User: The target is a glutaredoxin family protein from a Lentisphaerota bacterium.

Target sequence: MTWQDLSRHRLVVYSTTWCPDCHRLKRVFQGRGVAFTEIDIDADAAAAERLQKATGRTAIPFVQIDDAGMIRGWHEGEPGRFSETRFLEEAEALLKGVGKA

Starting nanobody, numbered sequentially along the chain: QVQLVESGGGLVQPGGSLRLSCAASGFTSGFNYMNWYRQVPGQGLEWVTSIDTDNYAYYADSVKGRFTVSRDNPKSTVSLQMNSLKPEDTGVYYCMAADYDQYNRKHWGQGTQVTVSS

Structure prediction before any mutation:
């Protein structure tokens, strides 16, 4: 899966303004020309609850892809390190339905 | 028992400078993200800047190039250097501590008043 392939999907980033990992993720999308919509979970309590229910976490960011579900927009245990390769692999797996099992 | 105490606010003329400080205490584990917000009269609470433990900082467009955030981990303090102040910067400035893994747990200071007026 390429960044061009990903950019053809509808992407929603669950984030907050104060979160540096969220800011880093959005800069990667912008640098790759990937359009996205942002939901600020501090401004939308219902979205925060949906995110927690869907992911089982109180963590951010997360990226929703179409109606297929969400993937982790940042990796636990490696703050400040975003892997483009791992992100694209997880996105492809979600879209193929592998992450739904 | 987590406490954040802001200081350094005051009255300053347009074009002037102020340096705010936020002293943090009572954390049992490291607090990862420190933030400055402001309450501007007639507007809601506005995010100003954030800084993480690696000194990665970013700013609201309205303050870029004028404000600089820094942290001193041994002293458990975060500072906000505010230069080229404008009347629009008038407000109560709050320090906020948060963690990426606990977005629903925030710790706020009491605020410090900044007034920019002729």
């Amino acid at each position: 899966m390429t960044w061009q392939d990903l950019s053809r999907h509808r992407l929603v980033v669950y984030s907050t303004t104060w979160c540096p990992d969220c800011h880093r993720l959005k800069r990667v999308f912008q640098g790759r020309g990937v359009a996205f919509t942002e939901i600020d979970i501090d401004a939308d309590a219902a979205a925060a609850e949906r995110l927690q229910k869907a992911t089982g976490r109180t963590a951010i960011p997360f990226v929703q892809i179409d109606d297929a579900g969400m993937i982790r927009g940042w990796h636990e245990g490696e703050p400040g390190r975003f892997s483009e390769t791992r992100f694209l692999e997880e996105a492809e797996a979600l879209l193929k339905g592998v992450g739904k099992a | 028992q987590v406490q954040l105490v802001e200081s350094g606010g005051g009255l300053v003329q347009p074009g002037g400078s102020l340096r705010l400080s936020c002293a943090a205490s009572g954390f049992t584990s490291g607090f990862n993200y420190m933030n400055w917000y402001r309450q501007v009269p007639g507007q809601g609470l506005e995010w100003v800047t954030s800084i993480d433990t690696d000194n990665y900082a970013y700013y609201a467009d309205s303050v870029k190039g004028r404000f600089t955030v820094s942290r001193d981990n041994p002293k458990s303090t975060v500072s906000l250097q505010m230069n080229s102040l404008k009347p629009e910067d008038t407000g109560v400035y709050y320090c906020m501590a948060a963690d990426y893994d606990q977005y629903n747990r925030k710790h706020w200071g009491q605020g410090t008043q900044v007034t920019v007026s002729s």

Advisor: All structures and outcomes here are computed predictions, unverified by experiment.

User: Real talk, is Y33N+A98D bad news for binding?

Advisor: Yes, predicted binding falls sharply against the starting design, our reference. Binder Y33, in CDR1, lies against target W18 and P20 and hydrogen-bonds to D21, while binder A98, in CDR3, touches W18. The variant has no reliable pose. Losing an aromatic ring and putting a charge beside tryptophan could each hurt.

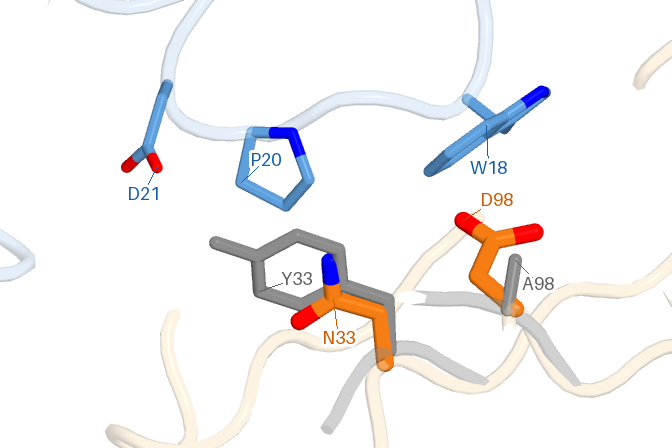
Y33N+A98D overlaid on the reference pose near target W18, P20 and D21, with old side chains gray, new ones orange and target residues blue. In every panel, a dashed line is a polar contact in that particular model; the description keeps to bonds found in a majority of the models.

User: Does Y103R cost us anything in binding?

Advisor: Yes, the predicted loss is large. Binder Y103, in CDR3, nestles among target W18, I41, T58, A59 and I60, and hydrogen-bonds to the backbones of A48 and T58. The arginine variant cannot be placed with confidence, probably because a flexible, charged chain suits this largely nonpolar site poorly.

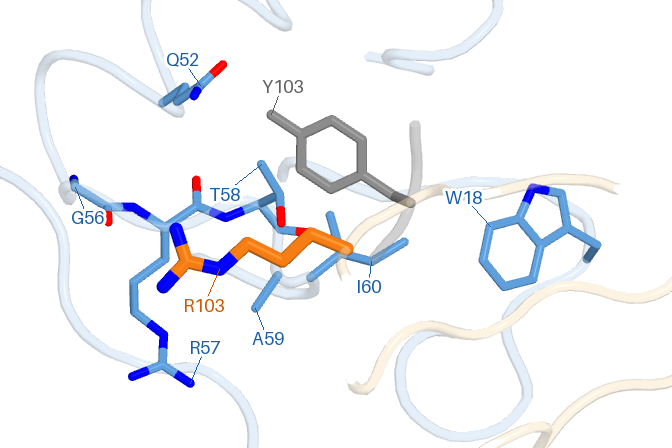
Y103R overlaid on the reference pose near target W18, T58, A59 and I60.

User: Tell me whether A98L tends to improve or spoil binding.

Advisor: It is predicted to spoil it badly. The binder's alanine sits against target W18, and leucine leaves no dependable pose. Since both are nonpolar, the likely problem is lack of room.

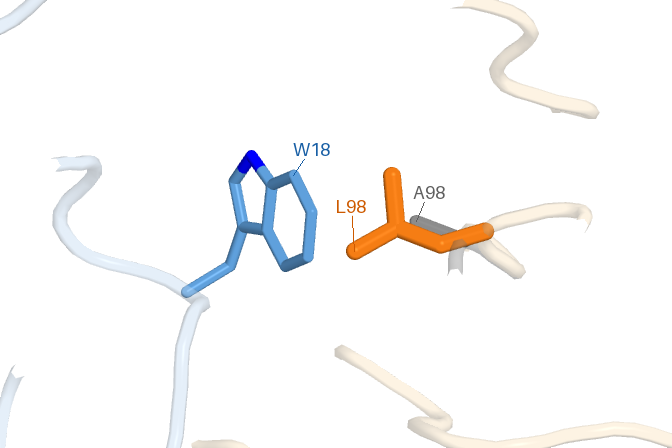
A98L overlaid on the reference pose beside target W18.

User: Before I put D52N+Y100I on the order sheet, does it hurt binding?

Advisor: No, the prediction is essentially neutral, so the reference stays. In CDR2, binder N52 keeps touching target P20 but trades the aspartate's salt bridge with R24 for a hydrogen bond to D21. In CDR3, binder I100 loses the tyrosine's backbone hydrogen bond to target I60 and only grazes its surroundings. Binder D54 picks up target G80, so gains may offset losses.

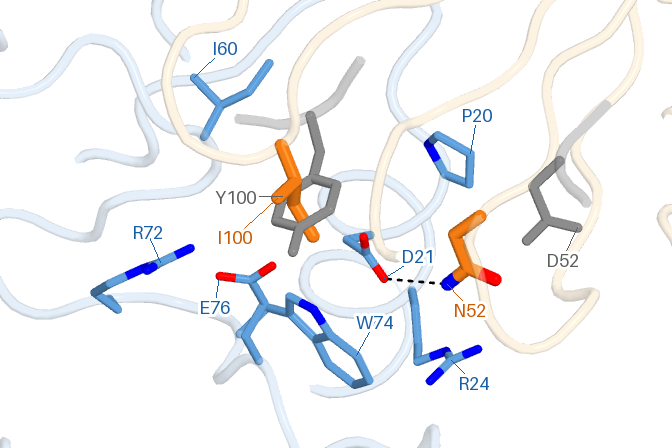
D52N+Y100I near target P20, D21, R24 and I60.

User: Is D101Y bad news for binding?

Advisor: Yes, modelled binding suffers. Binder D101, in CDR3, forms a salt bridge with target R57 and a backbone hydrogen bond to T58. The tyrosine variant's pose is uncertain, but losing the negative charge beside an arginine is a plausible cause.

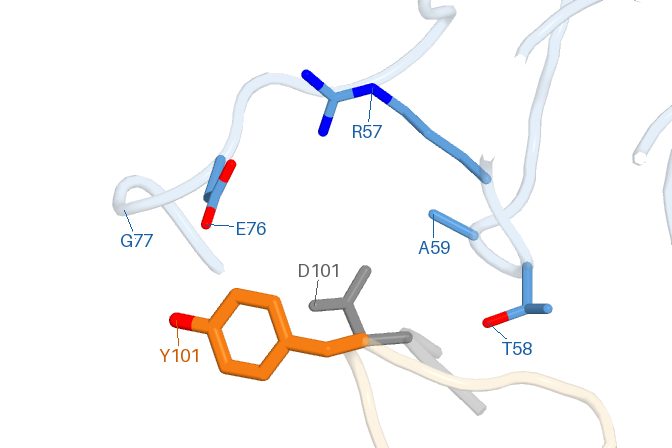
D101Y near target R57, T58 and A59.

User: Does A98D+Y103V cost us any binding?

Advisor: Yes, a great deal is predicted to be lost, and no trustworthy pose emerges. The binder gains a charge where A98 meets target W18, and valine is probably too short to fill Y103's site by target I41 and I60. Their shares of the damage can't be separated.

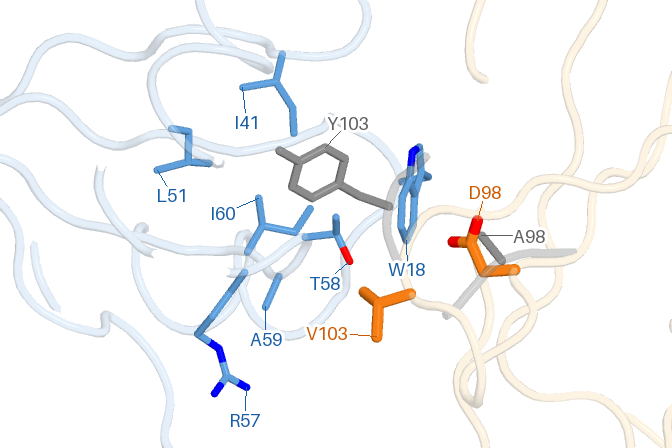
A98D+Y103V overlaid on the reference pose near target W18, I41, T58 and I60.

User: Does Y56Q improve binding or spoil it?

Advisor: It seems to do neither in the prediction, and the reference is unchanged. Binder Y56, in CDR2, rests on target P20 and R24 and hydrogen-bonds to H23, whereas glutamine only brushes R24 and R27. Binder Y100 gains contact with target W74. The ring at 56 appears dispensable here.

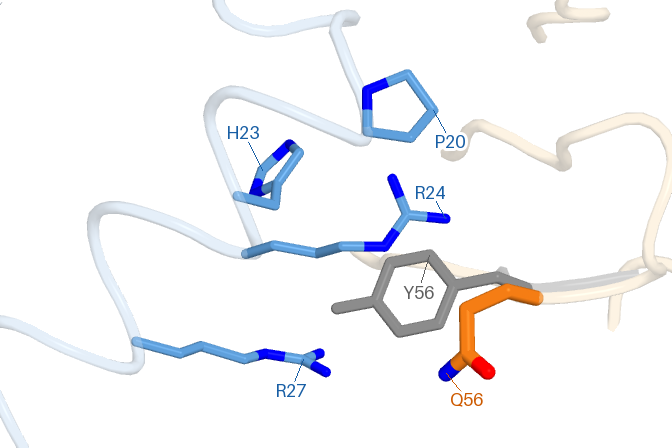
Y56Q near target P20, H23, R24 and R27.

User: Before I order Y100S, does it hurt binding?

Advisor: No, it is predicted to help, and this variant becomes the reference. Binder S100 keeps the backbone hydrogen bond to target I60, adds one to D21 and fits against both residues. A short hydroxyl side chain seems well placed for that carboxylate. Binder Y33 shifts its packing from target W18 to D21, while binder Y56 loses target R24 and binder D101 loses its bond to target T58.

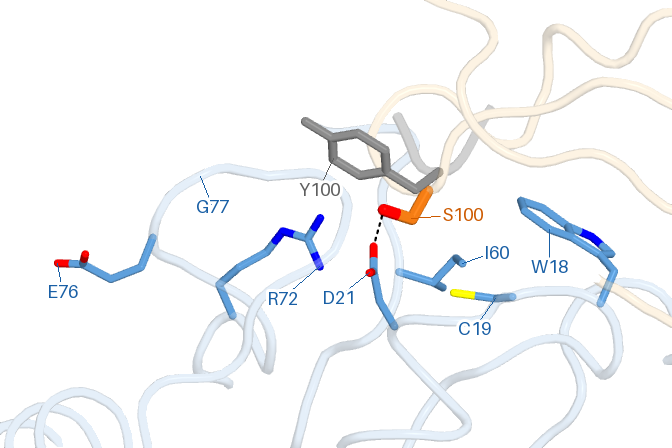
Y100S near target D21, I60 and R72.

User: Real talk, is D101V+Y103L bad news?

Advisor: Yes, computed binding drops steeply, with no credible pose. Binder D101 now only skims target R57 and R72, but Y103 still fills the site around target I41 and I60. Leucine may replace that ring poorly, though losing the acid could also matter.

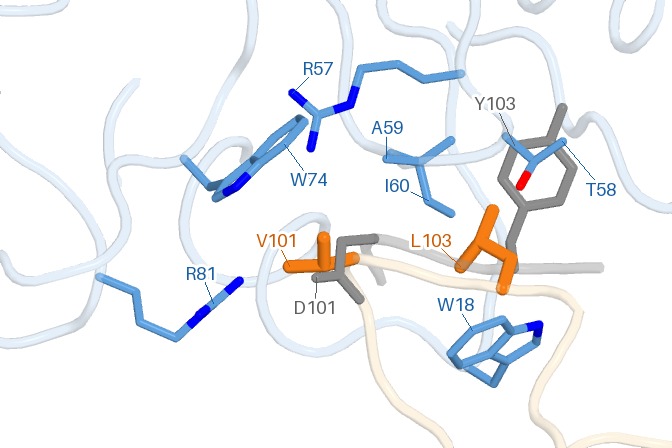
D101V+Y103L near target W18, R57, T58 and I60.

User: Does Y58F+D101E cost us anything?

Advisor: No, it gains predicted binding, and both mutations join the reference. In CDR2, binder F58 gives up the tyrosine's hydrogen bond to target R24 but extends its packing from P20 and H23 to R24 and R27. Binder E101 forms salt bridges with target R57 and R72, which the shorter aspartate hardly reaches. Binder Q102 also gains a hydrogen bond to target T58. Either mutation could account for the improvement.

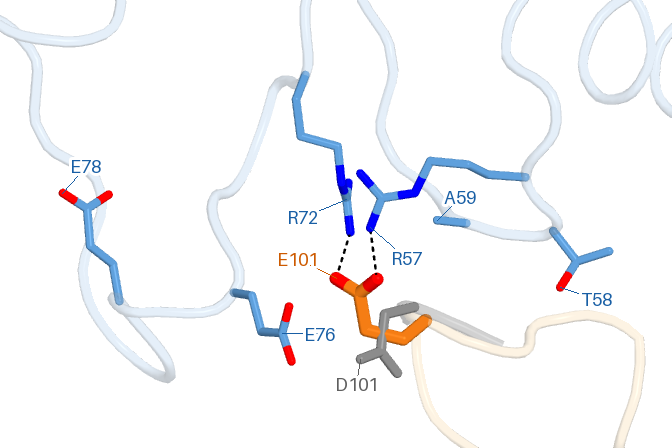
D101E near target R57, R72 and E76.

User: Let me know whether Q102D tends to improve or spoil binding.

Advisor: It tends to spoil it, by the prediction. This binder CDR3 position hydrogen-bonds to target T58 with either side chain. Elsewhere, binder Y37 loses target W18 and binder S100 loses its packing against target I60. A shorter, charged residue may shift the loop, but the local contact doesn't explain the loss.

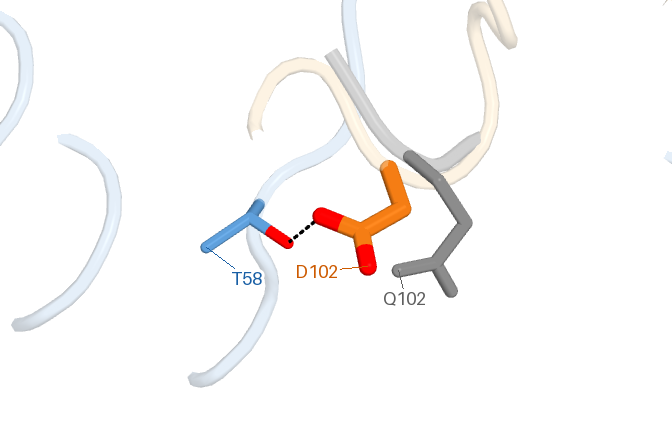
Q102D beside target T58.

User: Before D52L+Q102T goes on the order sheet, does it hurt binding?

Advisor: Yes, predicted binding suffers. Binder L52 still touches target P20 but cannot pair with R24, which turns to binder D54. Binder T102 loses glutamine's hydrogen bond to target T58, and binder Y56 and F58 both let go of target R27. D52N also drops the salt bridge in a variant that holds level, so that loss alone may not be the cause.

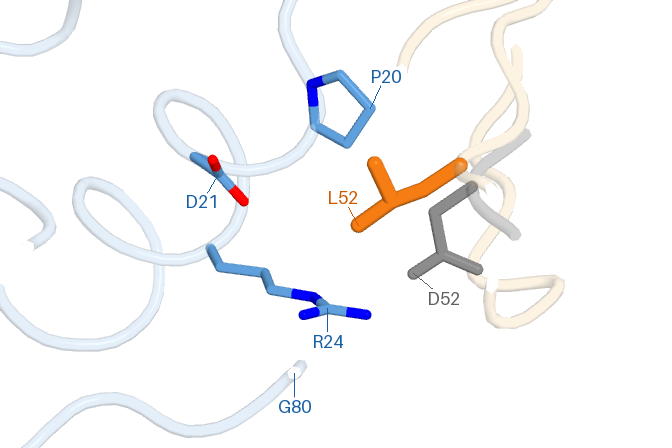
D52L near target P20, D21 and R24.

User: Is F58Y+S100N bad news for binding?

Advisor: Yes, binding is expected to weaken. Binder Y58 trades packing against target R24 for a hydrogen bond to it, and binder N100 keeps serine's contacts with target D21 and I60. Binder Y56 loses its hydrogen bond to target R27. These modest differences don't clearly explain the decline or single out either mutation.

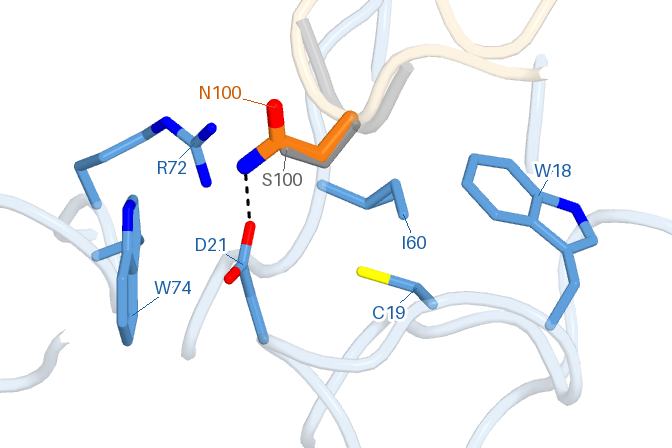
S100N near target D21, I60 and R72.

User: Does D99T cost us any binding?

Advisor: No, modelled binding improves, making this the new reference. Binder position 99, in CDR3, only grazes target W18 before and after, but binder Y33 and N35 now settle against that tryptophan. The benefit is probably indirect, perhaps because removing a charge lets the loops close around the ring.

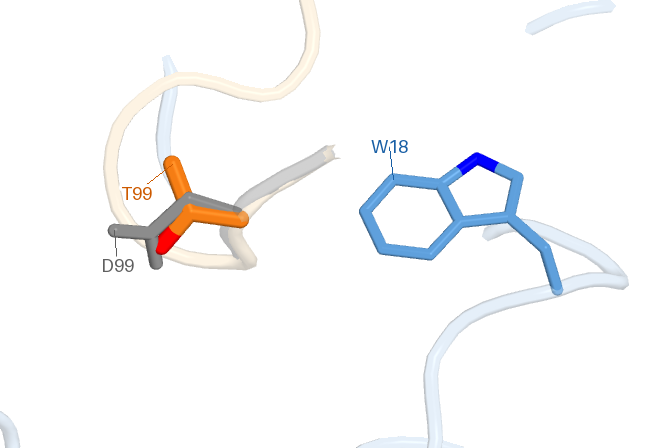
D99T beside target W18.

User: Would A98G tend to improve or spoil binding?

Advisor: Neither, according to the prediction, so alanine stays. Without the methyl group, binder G98 has little contact with target W18, and binder D52 also slips off target P20. Set beside A98L, this suggests that staying small matters more than the methyl contact.

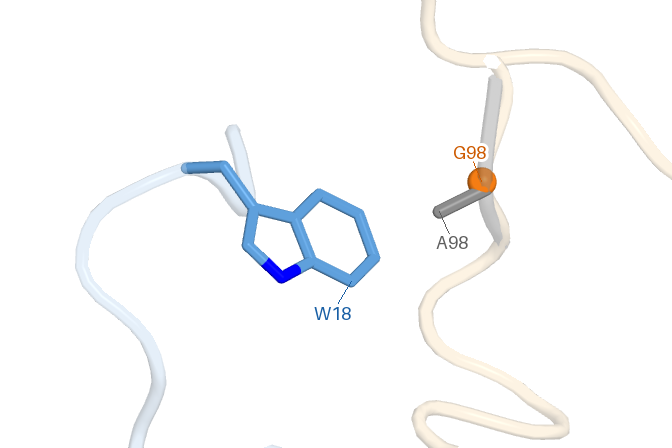
A98G beside target W18.

User: Before I order F58W, does it hurt binding?

Advisor: Yes, the predicted drop is large. Binder W58 keeps target P20 and H23 but abandons R24 and R27, moving toward W18, C19 and a hydrogen bond with T17's backbone. Binder S50 and Y103 gain packing against target W18, but framework residues Y37 and W47 lose theirs. The bigger ring seems to disturb the fit around that tryptophan.

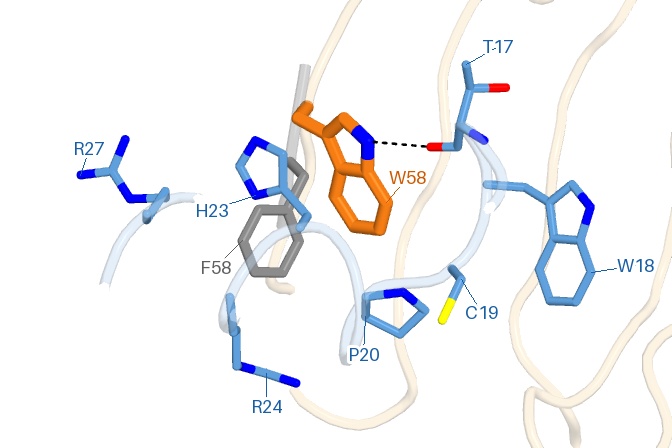
F58W near target T17, W18, P20, H23, R24 and R27.

User: Real talk, is N104L bad news?

Advisor: No, the computed effect is neutral, and the reference keeps asparagine. Binder L104, in CDR3, still leans on target T58 but cannot hydrogen-bond to it, and binder F58 loses target R24. That hydrogen bond apparently adds little over nonpolar contact.

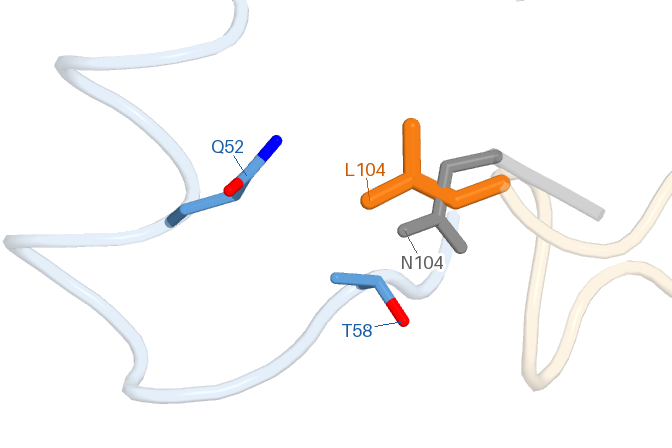
N104L near target Q52 and T58.

User: Does S100K cost us anything in binding?

Advisor: Yes, some binding is predicted to be lost. Binder K100 forms a salt bridge with target D21 and keeps the backbone bond to I60, but loses its packing there and brings positive charge close to target R72. Binder Y37 also loses target W18. Repulsion and extra length probably outweigh the new charge pair.

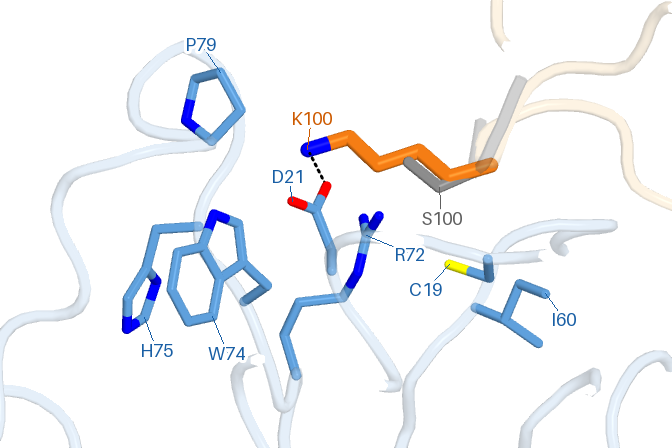
S100K near target D21, I60 and R72.

User: Which design comes out best, and what does this target want?

Advisor: The best carries Y58F+D99T+S100 in place of Y100, together with D101E. It is predicted to bind far better than the start, with moderate confidence in the interface.

Final sequence: QVQLVESGGGLVQPGGSLRLSCAASGFTSGFNYMNWYRQVPGQGLEWVTSIDTDNYAFYADSVKGRFTVSRDNPKSTVSLQMNSLKPEDTGVYYCMAATSEQYNRKHWGQGTQVTVSS

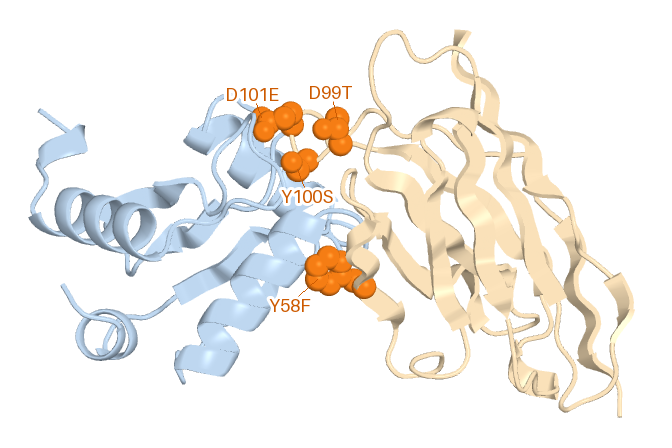
The final complex, with the target pale blue, the binder pale orange and side chains that differ from the start as orange spheres.

The predictions favor a snug surround for target W18, supplied by binder Y33, N35, Y37, W47, M96 and A98. Binder position 98 should stay small, and 99 does better as threonine than aspartate. Binder Y103 is worth keeping against target I41, T58, A59 and I60, since every variant replacing it fares much worse, although only arginine is tested alone.

Around the target's charged residues, the predictions favor serine at binder 100 for D21, and the pairing of glutamate at 101, reaching R57 and R72, with phenylalanine at 58, lying along P20, H23, R24 and R27. Binder D52 and K106 retain salt bridges to target R24 and D42, respectively, and glutamine is preferred at 102. Binder positions 56 and 104 appear more forgiving.

The changes to avoid, on these predictions, are extra bulk at binder 58 or 98, lysine at 100, tyrosine at 101, aspartate at 102 and arginine at 103.